# Design review: an antibody Fv against HapK

## The starting design

The target was the REDY-like protein HapK from Gammaproteobacteria: MDSVIVLFNLKEGADPAEYQAWARSRDLVEVNRLPSVENFRVLRCVGLLGGTDAPPYQYAEVIDLNSMEKFGEDIQSDTVGQLAAEFGQFADSPIFIHCQDL

The starting binder was an antibody Fv: VH: QVQLQQSGPRLVRPSQTLSLTCAISGDSISSRDYTWSWIRQSPSRGLEWLGRTGYITGWSNDYAVSVKSRITVNPDTSRNQFTLQLNSVTPEDTALYYCARASYRSHALDIWGQGTLVTVSS VL: QSALTQPASVSGSPGQSITISCTGTSSGDLIFRKISWYQQHPDKAPKVLLYETSKRPSGVSSRFSGSKSGNTASLTISGLQAEDQADYHCSSSWLMWGPVFGGGTKLTVL

Predicted starting complex, target first:
């Protein structure tokens, strides 16, 4: 199974409560509706286990995919394009990591 | 008939700020259909996208990781133009600078300014 | 950050077809990306030839065609003409991230 991990911080000046409300009402709803998406989670990073430093990223996304190629097609739609623009208002230079099950 | 007209100094000394302006005619900088970018071109690095501004769901900016700490792209709605400011320049910033319009949906850079060769030299 | 690899130069004779490749650095790198191609004549700004892999803007000849397979995008120029002699740049872009350009390909028409 292929997955995409997304790691990011919010842009300077972005309101975390506003982002979280948006993520619940838009991101989690729309991405989980995509035919290529098996499951989608948005995680708030609360801290490092065994350390006192802040986590390197405030948020993580886990996108479990049944098809990488179909996901590439699904995200080309106008609907996902609008969602990505909305995400871009909040997220500061997000990192997208393609992963596969061992 | 959309046109992008560039202006700004062609010689900048090291450690100073490079500042360029791109004036838009035939379109609005506030269009929700387009974003407005700066790109540069040099023999050693080819074409290099630097950053953009756009009013898609509100004003937002995106910058290339390589220059993110030094760059600002500002829209000016009253003059229908946008600017590039690149701080702390070095001779490595010598390049031909372009502004360009990008389609929000296709990401195509479909209208380009005329280009401004900026030399960073002592 | 992924670079796009293009051949430094290609050549062809008038009337021939040629293909210019544009390859991502990681397997599957181009699956998610919108691919554009730009033509640049000497001392001129780039001009978009293709967007979204294979779509032509109004005014661009049907001699220019594009495709993408796996990690490689291709620009094909059929019926090569002397005025096609130029530099050709591919770019890829993804979501809110700006475009990444290939190194460019110089096309010589012999």
């Amino acid at each position: 199974m292929d997955s995409v991990i997304v790691l990011f911080n919010l842009k300077e000046g972005a309101d975390p409560a506003e982002y979280q409300a948006w993520a619940r009402s838009r991101d989690l709803v729309e991405v989980n509706r995509l035919p290529s998406v098996e499951n989608f989670r948005v995680l708030r990073c609360v801290g490092l286990l065994g350390g006192t430093d802040a986590p390197p990223y405030q948020y993580a996304e886990v996108i479990d995919l049944n098809s990488m190629e179909k996901f590439g097609e699904d995200i080309q739609s106008d609907t996902v394009g609008q969602l990505a623009a909305e995400f871009g208002q909040f997220a500061d230079s997000p990192i997208f990591i393609h992963c596969q099950d061992l | 008939q959309v046109q992008l007209q560039q202006s700004g100094p062609r010689l900048v000394r090291p450690s100073q700020t490079l500042s360029l302006t791109c004036a838009i005619s035939g379109d609005s900088i506030s269009s929700r259909d387009y974003t407005w970018s700066w790109i540069r071109q040099s023999p050693s690095r080819g074409l290099e996208w630097l950053g953009r501004t756009g009013y898609i769901t509100g004003w937002s900016n995106d910058y290339a990781v390589s220059v993110k700490s030094r760059i600002t792209v500002n829209p000016d709605t009253s003059r229908n133009q946008f600017t590039l400011q690149l701080n702390s320049v070095t001779p490595e910033d010598t390049a031909l600078y372009y502004c360009a319009r990008a389609s929000y949906r296709s990401h195509a850079l479909d209208i380009w300014g005329q280009g401004t060769l900026v030399t960073v030299s002592s | 950050q992924s670079a796009l690899t293009q051949p430094a130069s290609v050549s062809g004779s008038p009337g021939q077809s040629i293909t210019i490749s544009c390859t991502g650095t990681s397997s599957g790198d181009l699956i998610f990306r919108k691919i554009s191609w730009y033509q640049q004549h000497p001392d001129k700004a780039p001009k978009v030839l293709l967007y979204e892999t294979s779509k032509r803007p109004s005014g661009v000849s049907s001699r220019f065609s594009g495709s993408k397979s796996g990690n490689t995008a291709s620009l094909t120029i059929s019926g090569l003409q002397a005025e096609d002699q130029a530099d050709y740049h591919c770019s890829s872009s993804w979501l809110m991230w700006g475009p990444v350009f290939g190194g460019g390909t110089k096309l010589t028409v012999l």

All structures and binding outcomes here were computed, and none was measured. Numbering runs sequentially along each chain and follows no antibody scheme.

The light chain covered a largely hydrophobic surface. Its F32, in CDR-L1, lay against the target's helical M68, F71, G72 and I75, while its CDR-L3 residues W94, L95, M96 and W97 gathered around target A84, F87, P94 and F96. The heavy chain made more polar contacts. Its CDR-H2 hydrogen-bonded to target Q89, and its D62, K68 and R105 formed salt bridges with target K11, D92 and D78, respectively.

Each candidate was compared with its parent, the best design up to that point.

## The light chain on the hydrophobic surface

Light-chain I31→Y changed a CDR-L1 residue that grazed target M68, E69 and G72. Introducing it kept predicted affinity about level, and the parent stayed. Tyrosine added only a glancing contact with target Q76, suggesting that the extra bulk found little to rest on.

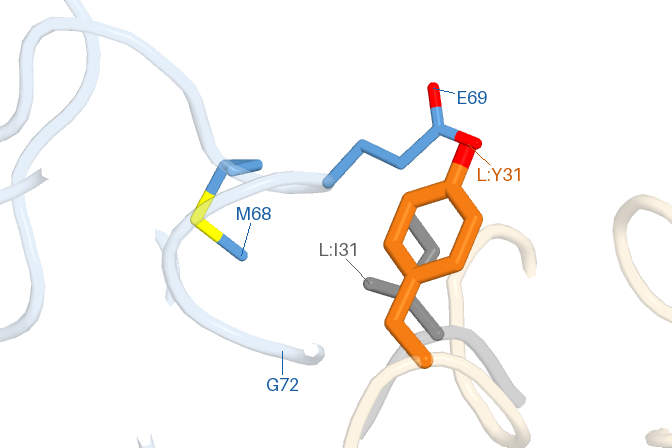
Light-chain I31→Y with target M68, E69 and G72; close-ups show the old side chain in gray, the new in orange and the target in blue. In every panel, a dashed line is a polar contact in that particular model; the discussion ignores those that don't recur across predictions.

Light-chain F32→R replaced the ring lying on target M68, F71, G72 and I75, at a position whose backbone hydrogen-bonded to Q76. It was expected to weaken binding. No reliable pose emerged, but a charged side chain probably suited this nonpolar patch poorly.

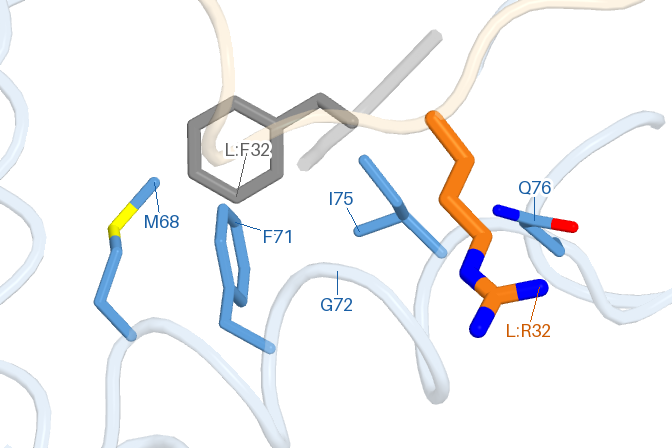
Light-chain F32→R with target M68, F71, G72, I75 and Q76.

Light-chain L95→K altered a residue resting on target A84 and F96. When lysine went in, predicted affinity fell. The complex could not be modelled with confidence, though the cost of burying a charge offered a plausible reason.

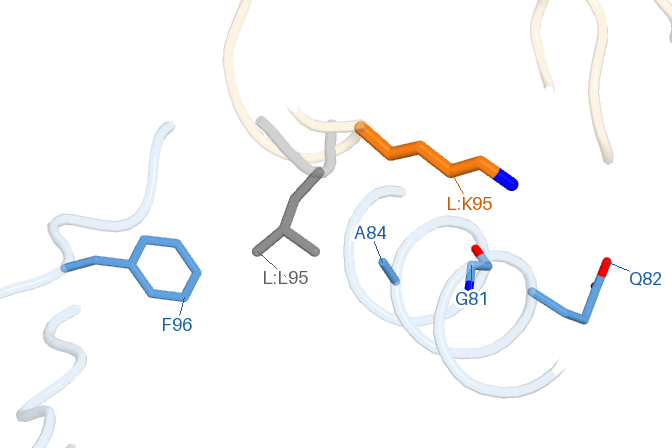
Light-chain L95→K with target G81, Q82, A84 and F96.

## CDR-H2 and the light-chain loops

Heavy-chain I56→L + light-chain R33→Q changed an isoleucine that brushed target A85 and an arginine with no steady target contact. Introducing the pair raised predicted affinity, and this candidate became the parent. Leucine settled against target A85 and Q89, glutamine grazed target Q76, and heavy-chain T57 lost its hydrogen bond to Q89. Leucine branches farther from the backbone and may have fitted the helix better, but neither replacement was tested alone.

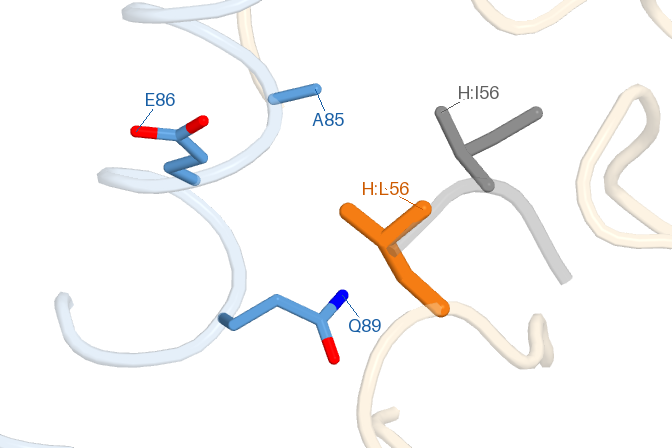
Heavy-chain I56→L with target A85, E86 and Q89.

Heavy-chain L56→S + light-chain W97→Y replaced the leucine on target A85 and Q89 and the tryptophan on target P94 and F96. The pair was expected to weaken binding. With two replacements and no trustworthy pose, the cause remained open.

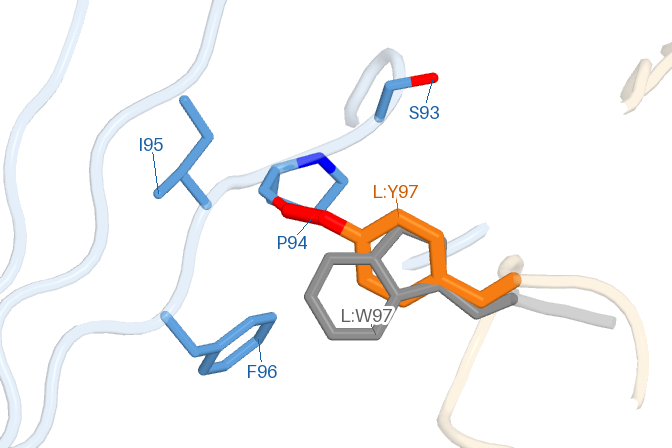
Light-chain W97→Y with target S93, P94, I95 and F96.

Light-chain W94→Y exchanged a ring that leaned on target F96. With tyrosine in place, predicted affinity held, and the parent was retained. The new ring also met F96, so that contact apparently did not require tryptophan.

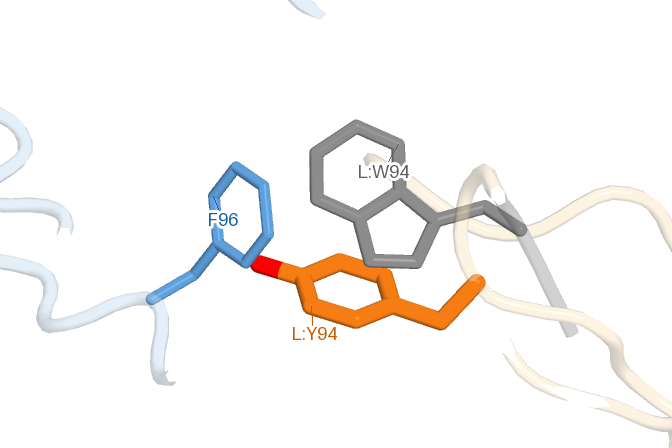
Light-chain W94→Y with target F96.

Heavy-chain T57→S trimmed a residue now only skimming target Q89. Introducing it left predicted affinity about the same, and it was not kept. Serine skimmed Q89 too, suggesting that the threonine methyl group contributed little.

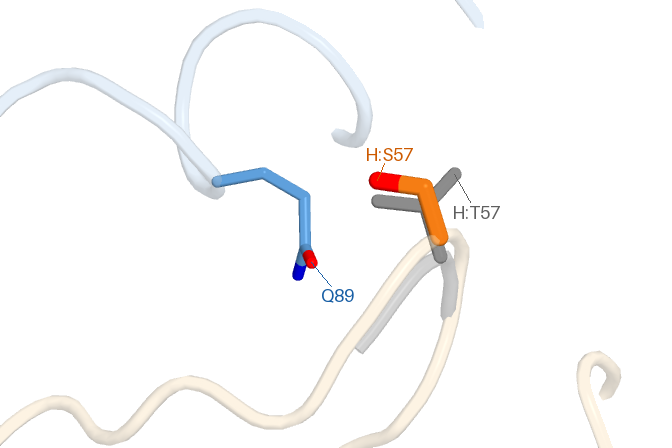
Heavy-chain T57→S with target Q89.

Light-chain K34→H changed a CDR-L1 residue in faint contact with target Q76. It was expected to leave binding as it was, and the parent stayed. Histidine made no steady contact, but its neighbours shifted. Light-chain F32 left target M68, F71 and I75, light-chain L30 took over the first two, and light-chain Q33 hydrogen-bonded to target Q76. These gains and losses may have cancelled.

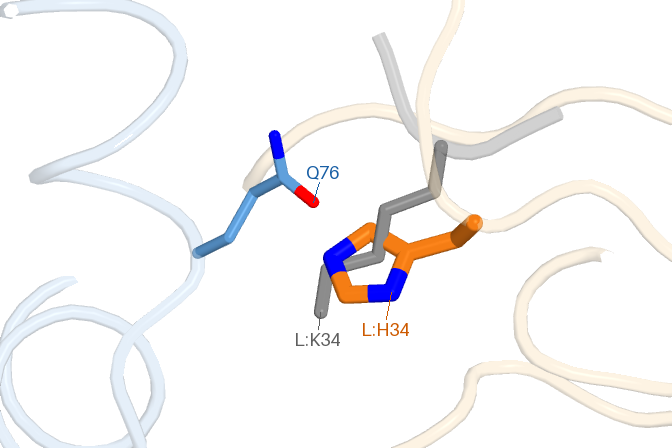
Light-chain K34→H with target Q76.

## Along the target's helices

Heavy-chain R105→E + light-chain F32→N replaced the CDR-H3 arginine paired with target D78 and the ring covering target M68, F71, G72 and I75. When both went in, predicted affinity fell. Glutamate put a negative charge beside D78, while asparagine touched M68 and G72 and hydrogen-bonded to their backbones but left F71 and I75. Several contacts shifted elsewhere. Charge repulsion and lost hydrophobic cover were both plausible costs and could not be separated.

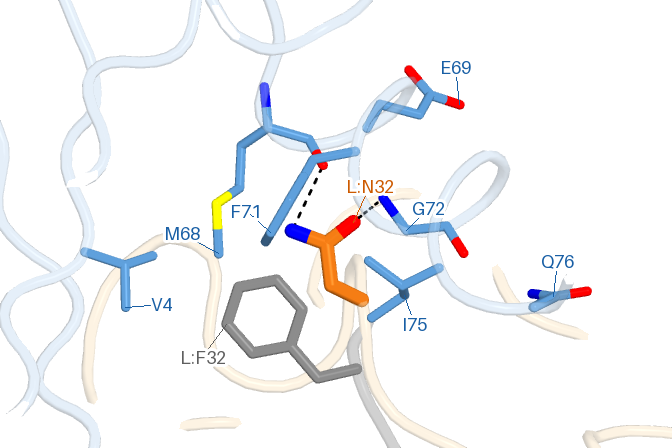
Light-chain F32→N with target M68, F71, G72, I75 and nearby residues.

Heavy-chain G58→P altered a CDR-H2 glycine that just reached target Q89. It was expected to weaken binding. No dependable pose was obtained, but proline may have ruled out a backbone shape that glycine allowed.

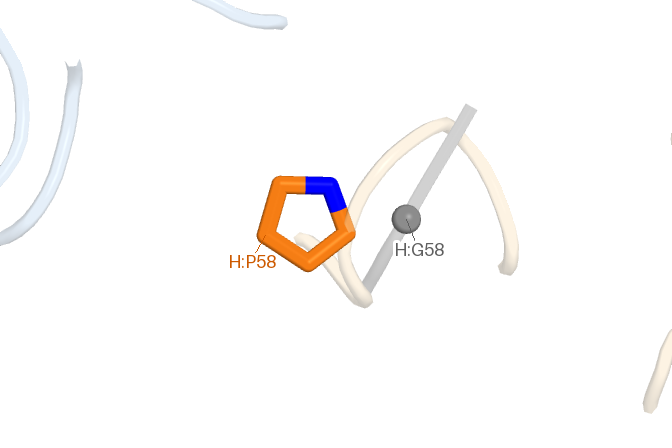
Heavy-chain G58→P, with no target residue near enough to draw.

Heavy-chain T57→R + light-chain L95→M changed the threonine skimming target Q89 and the leucine on target A84 and F96. With both in place, predicted affinity held, and neither was carried forward. Arginine lay against target F90 and made a backbone hydrogen bond to Q89, while methionine kept leucine's contacts and added target F87. A broader set of contacts thus brought no clear predicted gain.

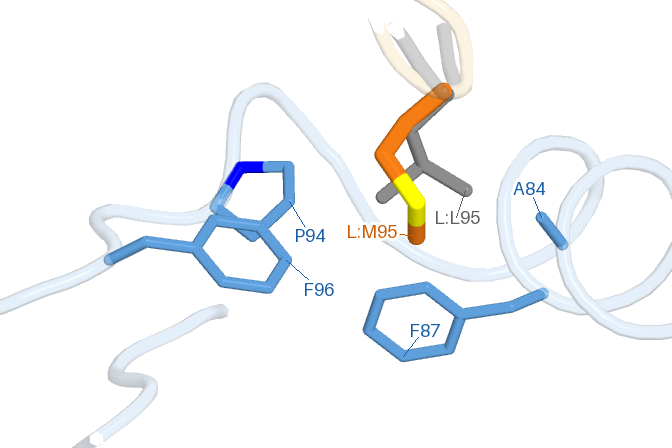
Light-chain L95→M with target A84, F87, P94 and F96.

## Around target F96, Q89 and Q76

Light-chain W94→F exchanged the ring on target F96, a strand residue. Introducing it raised predicted affinity, and this candidate became the parent. Phenylalanine kept the F96 contact, and light-chain K34 now rested against target Q76. Since tyrosine had been neutral here, a smaller ring without a hydroxyl may have let the loops seat more closely.

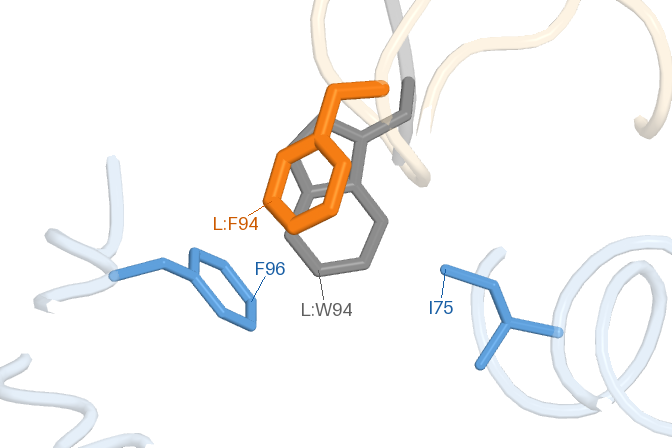
Light-chain W94→F with target I75 and F96.

Heavy-chain L56→S + light-chain K34→L replaced the leucine now spanning target A85, E86 and Q89 and the lysine on target Q76. The pair was expected to weaken binding sharply. Serine touched and hydrogen-bonded to Q89 but lost A85 and E86, and the new leucine scarcely reached Q76. Reduced packing at either site, or both, probably outweighed the added hydrogen bond.

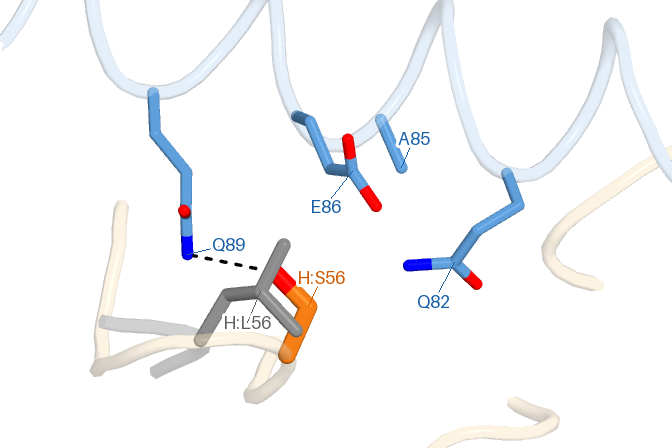
Heavy-chain L56→S with target Q82, A85, E86 and Q89.

Light-chain K34→Y changed only the lysine on target Q76. When tyrosine went in, predicted affinity fell. It still lay against Q76, but light-chain L30 again took target M68 and F71 from light-chain F32, and heavy-chain L56 lost target E86. Histidine had caused a similar CDR-L1 shift without penalty in an earlier parent, so that shift alone did not explain the result.

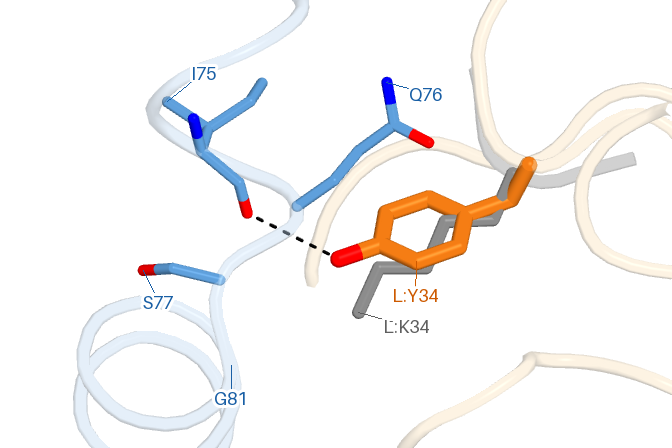
Light-chain K34→Y with target I75, Q76, S77 and G81.

Light-chain K34→P + light-chain W97→F replaced the lysine on target Q76 and a tryptophan that lay on target S93 and P94 and hydrogen-bonded to the P94 backbone. Introducing them lowered predicted affinity. Proline kept contact with Q76, and phenylalanine met target P94 and F96 without the hydrogen bond. Proline may have strained CDR-L1, but its effect was not isolated.

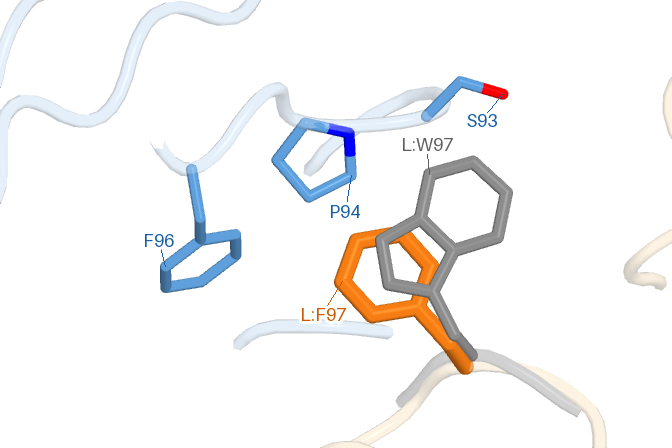
Light-chain W97→F with target S93, P94 and F96.

Heavy-chain L56→G removed the side chain spanning target A85, E86 and Q89. It was expected to weaken binding. Glycine only grazed Q89, and light-chain K34 lost its packing against target Q76. This single replacement supported the inference that leucine's cover of the helix mattered.

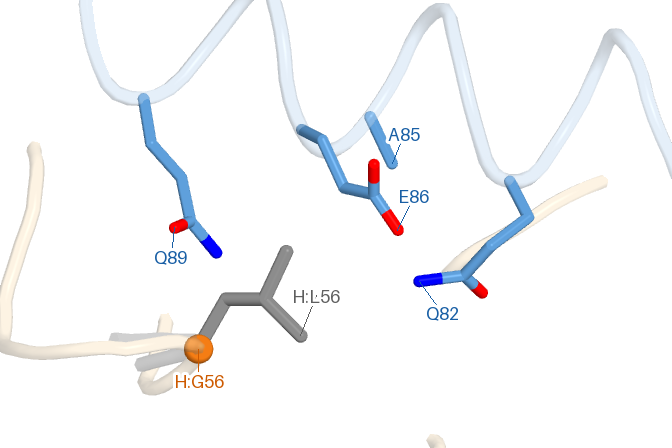
Heavy-chain L56→G with target Q82, A85, E86 and Q89.

Light-chain W97→Q replaced the tryptophan on target S93 and P94, hydrogen-bonded to the latter's backbone. When glutamine went in, predicted affinity rose sharply, and the replacement was kept. Glutamine made only faint contact with target P94 and F96, so its own contacts did not explain the gain. Removing a bulky ring may have let the rest of CDR-L3 settle better.

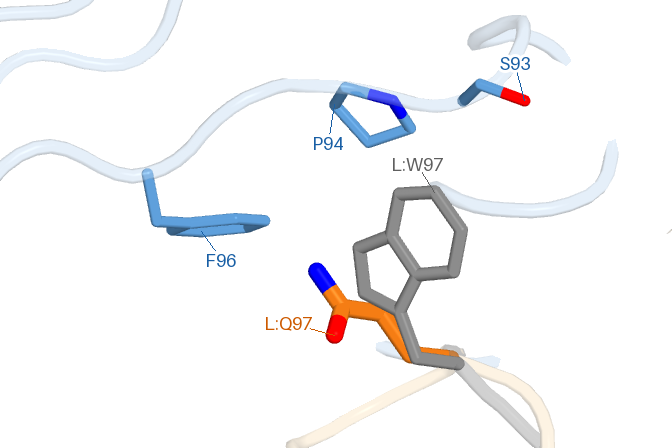
Light-chain W97→Q with target S93, P94 and F96.

## The whole interface

The best design carried heavy-chain I56→L + light-chain R33→Q + light-chain W94→F + light-chain W97→Q. Its predicted binding was far better than that of the start, and its interface was modelled with confidence.

Its sequence was: VH: QVQLQQSGPRLVRPSQTLSLTCAISGDSISSRDYTWSWIRQSPSRGLEWLGRTGYLTGWSNDYAVSVKSRITVNPDTSRNQFTLQLNSVTPEDTALYYCARASYRSHALDIWGQGTLVTVSS VL: QSALTQPASVSGSPGQSITISCTGTSSGDLIFQKISWYQQHPDKAPKVLLYETSKRPSGVSSRFSGSKSGNTASLTISGLQAEDQADYHCSSSFLMQGPVFGGGTKLTVL

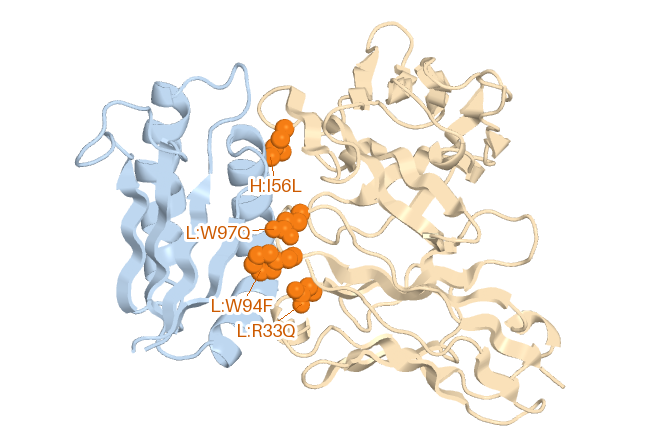
The whole final complex, with the target in pale blue, the binder in pale orange and the side chains that differ from the start as orange spheres.

The predictions favored a hydrophobic light-chain core, with F32 on target M68, F71, G72 and I75, and light-chain F94, L95 and M96 around target A84, F87 and F96. Phenylalanine was the preferred ring at light-chain 94, and glutamine did much better than tryptophan at light-chain 97 despite touching less. No replacement tried improved on light-chain K34 beside target Q76.

On the heavy chain, they favored leucine at 56 against target A85, E86 and Q89. Polar contacts completed the final model, though their individual worth was not tested. Heavy-chain D62 and K68 paired with target K11 and D92, heavy-chain S60 and Y104 hydrogen-bonded to target Q89, and heavy-chain R105 now hydrogen-bonded to target Q82.

The predictions argued against positive charge at light-chain 32 or 95, proline at heavy-chain 58 and very small residues at heavy-chain 56. The case against acidic residues near target D78 was less certain, since it came from a paired replacement and the best design itself placed light-chain E52 there.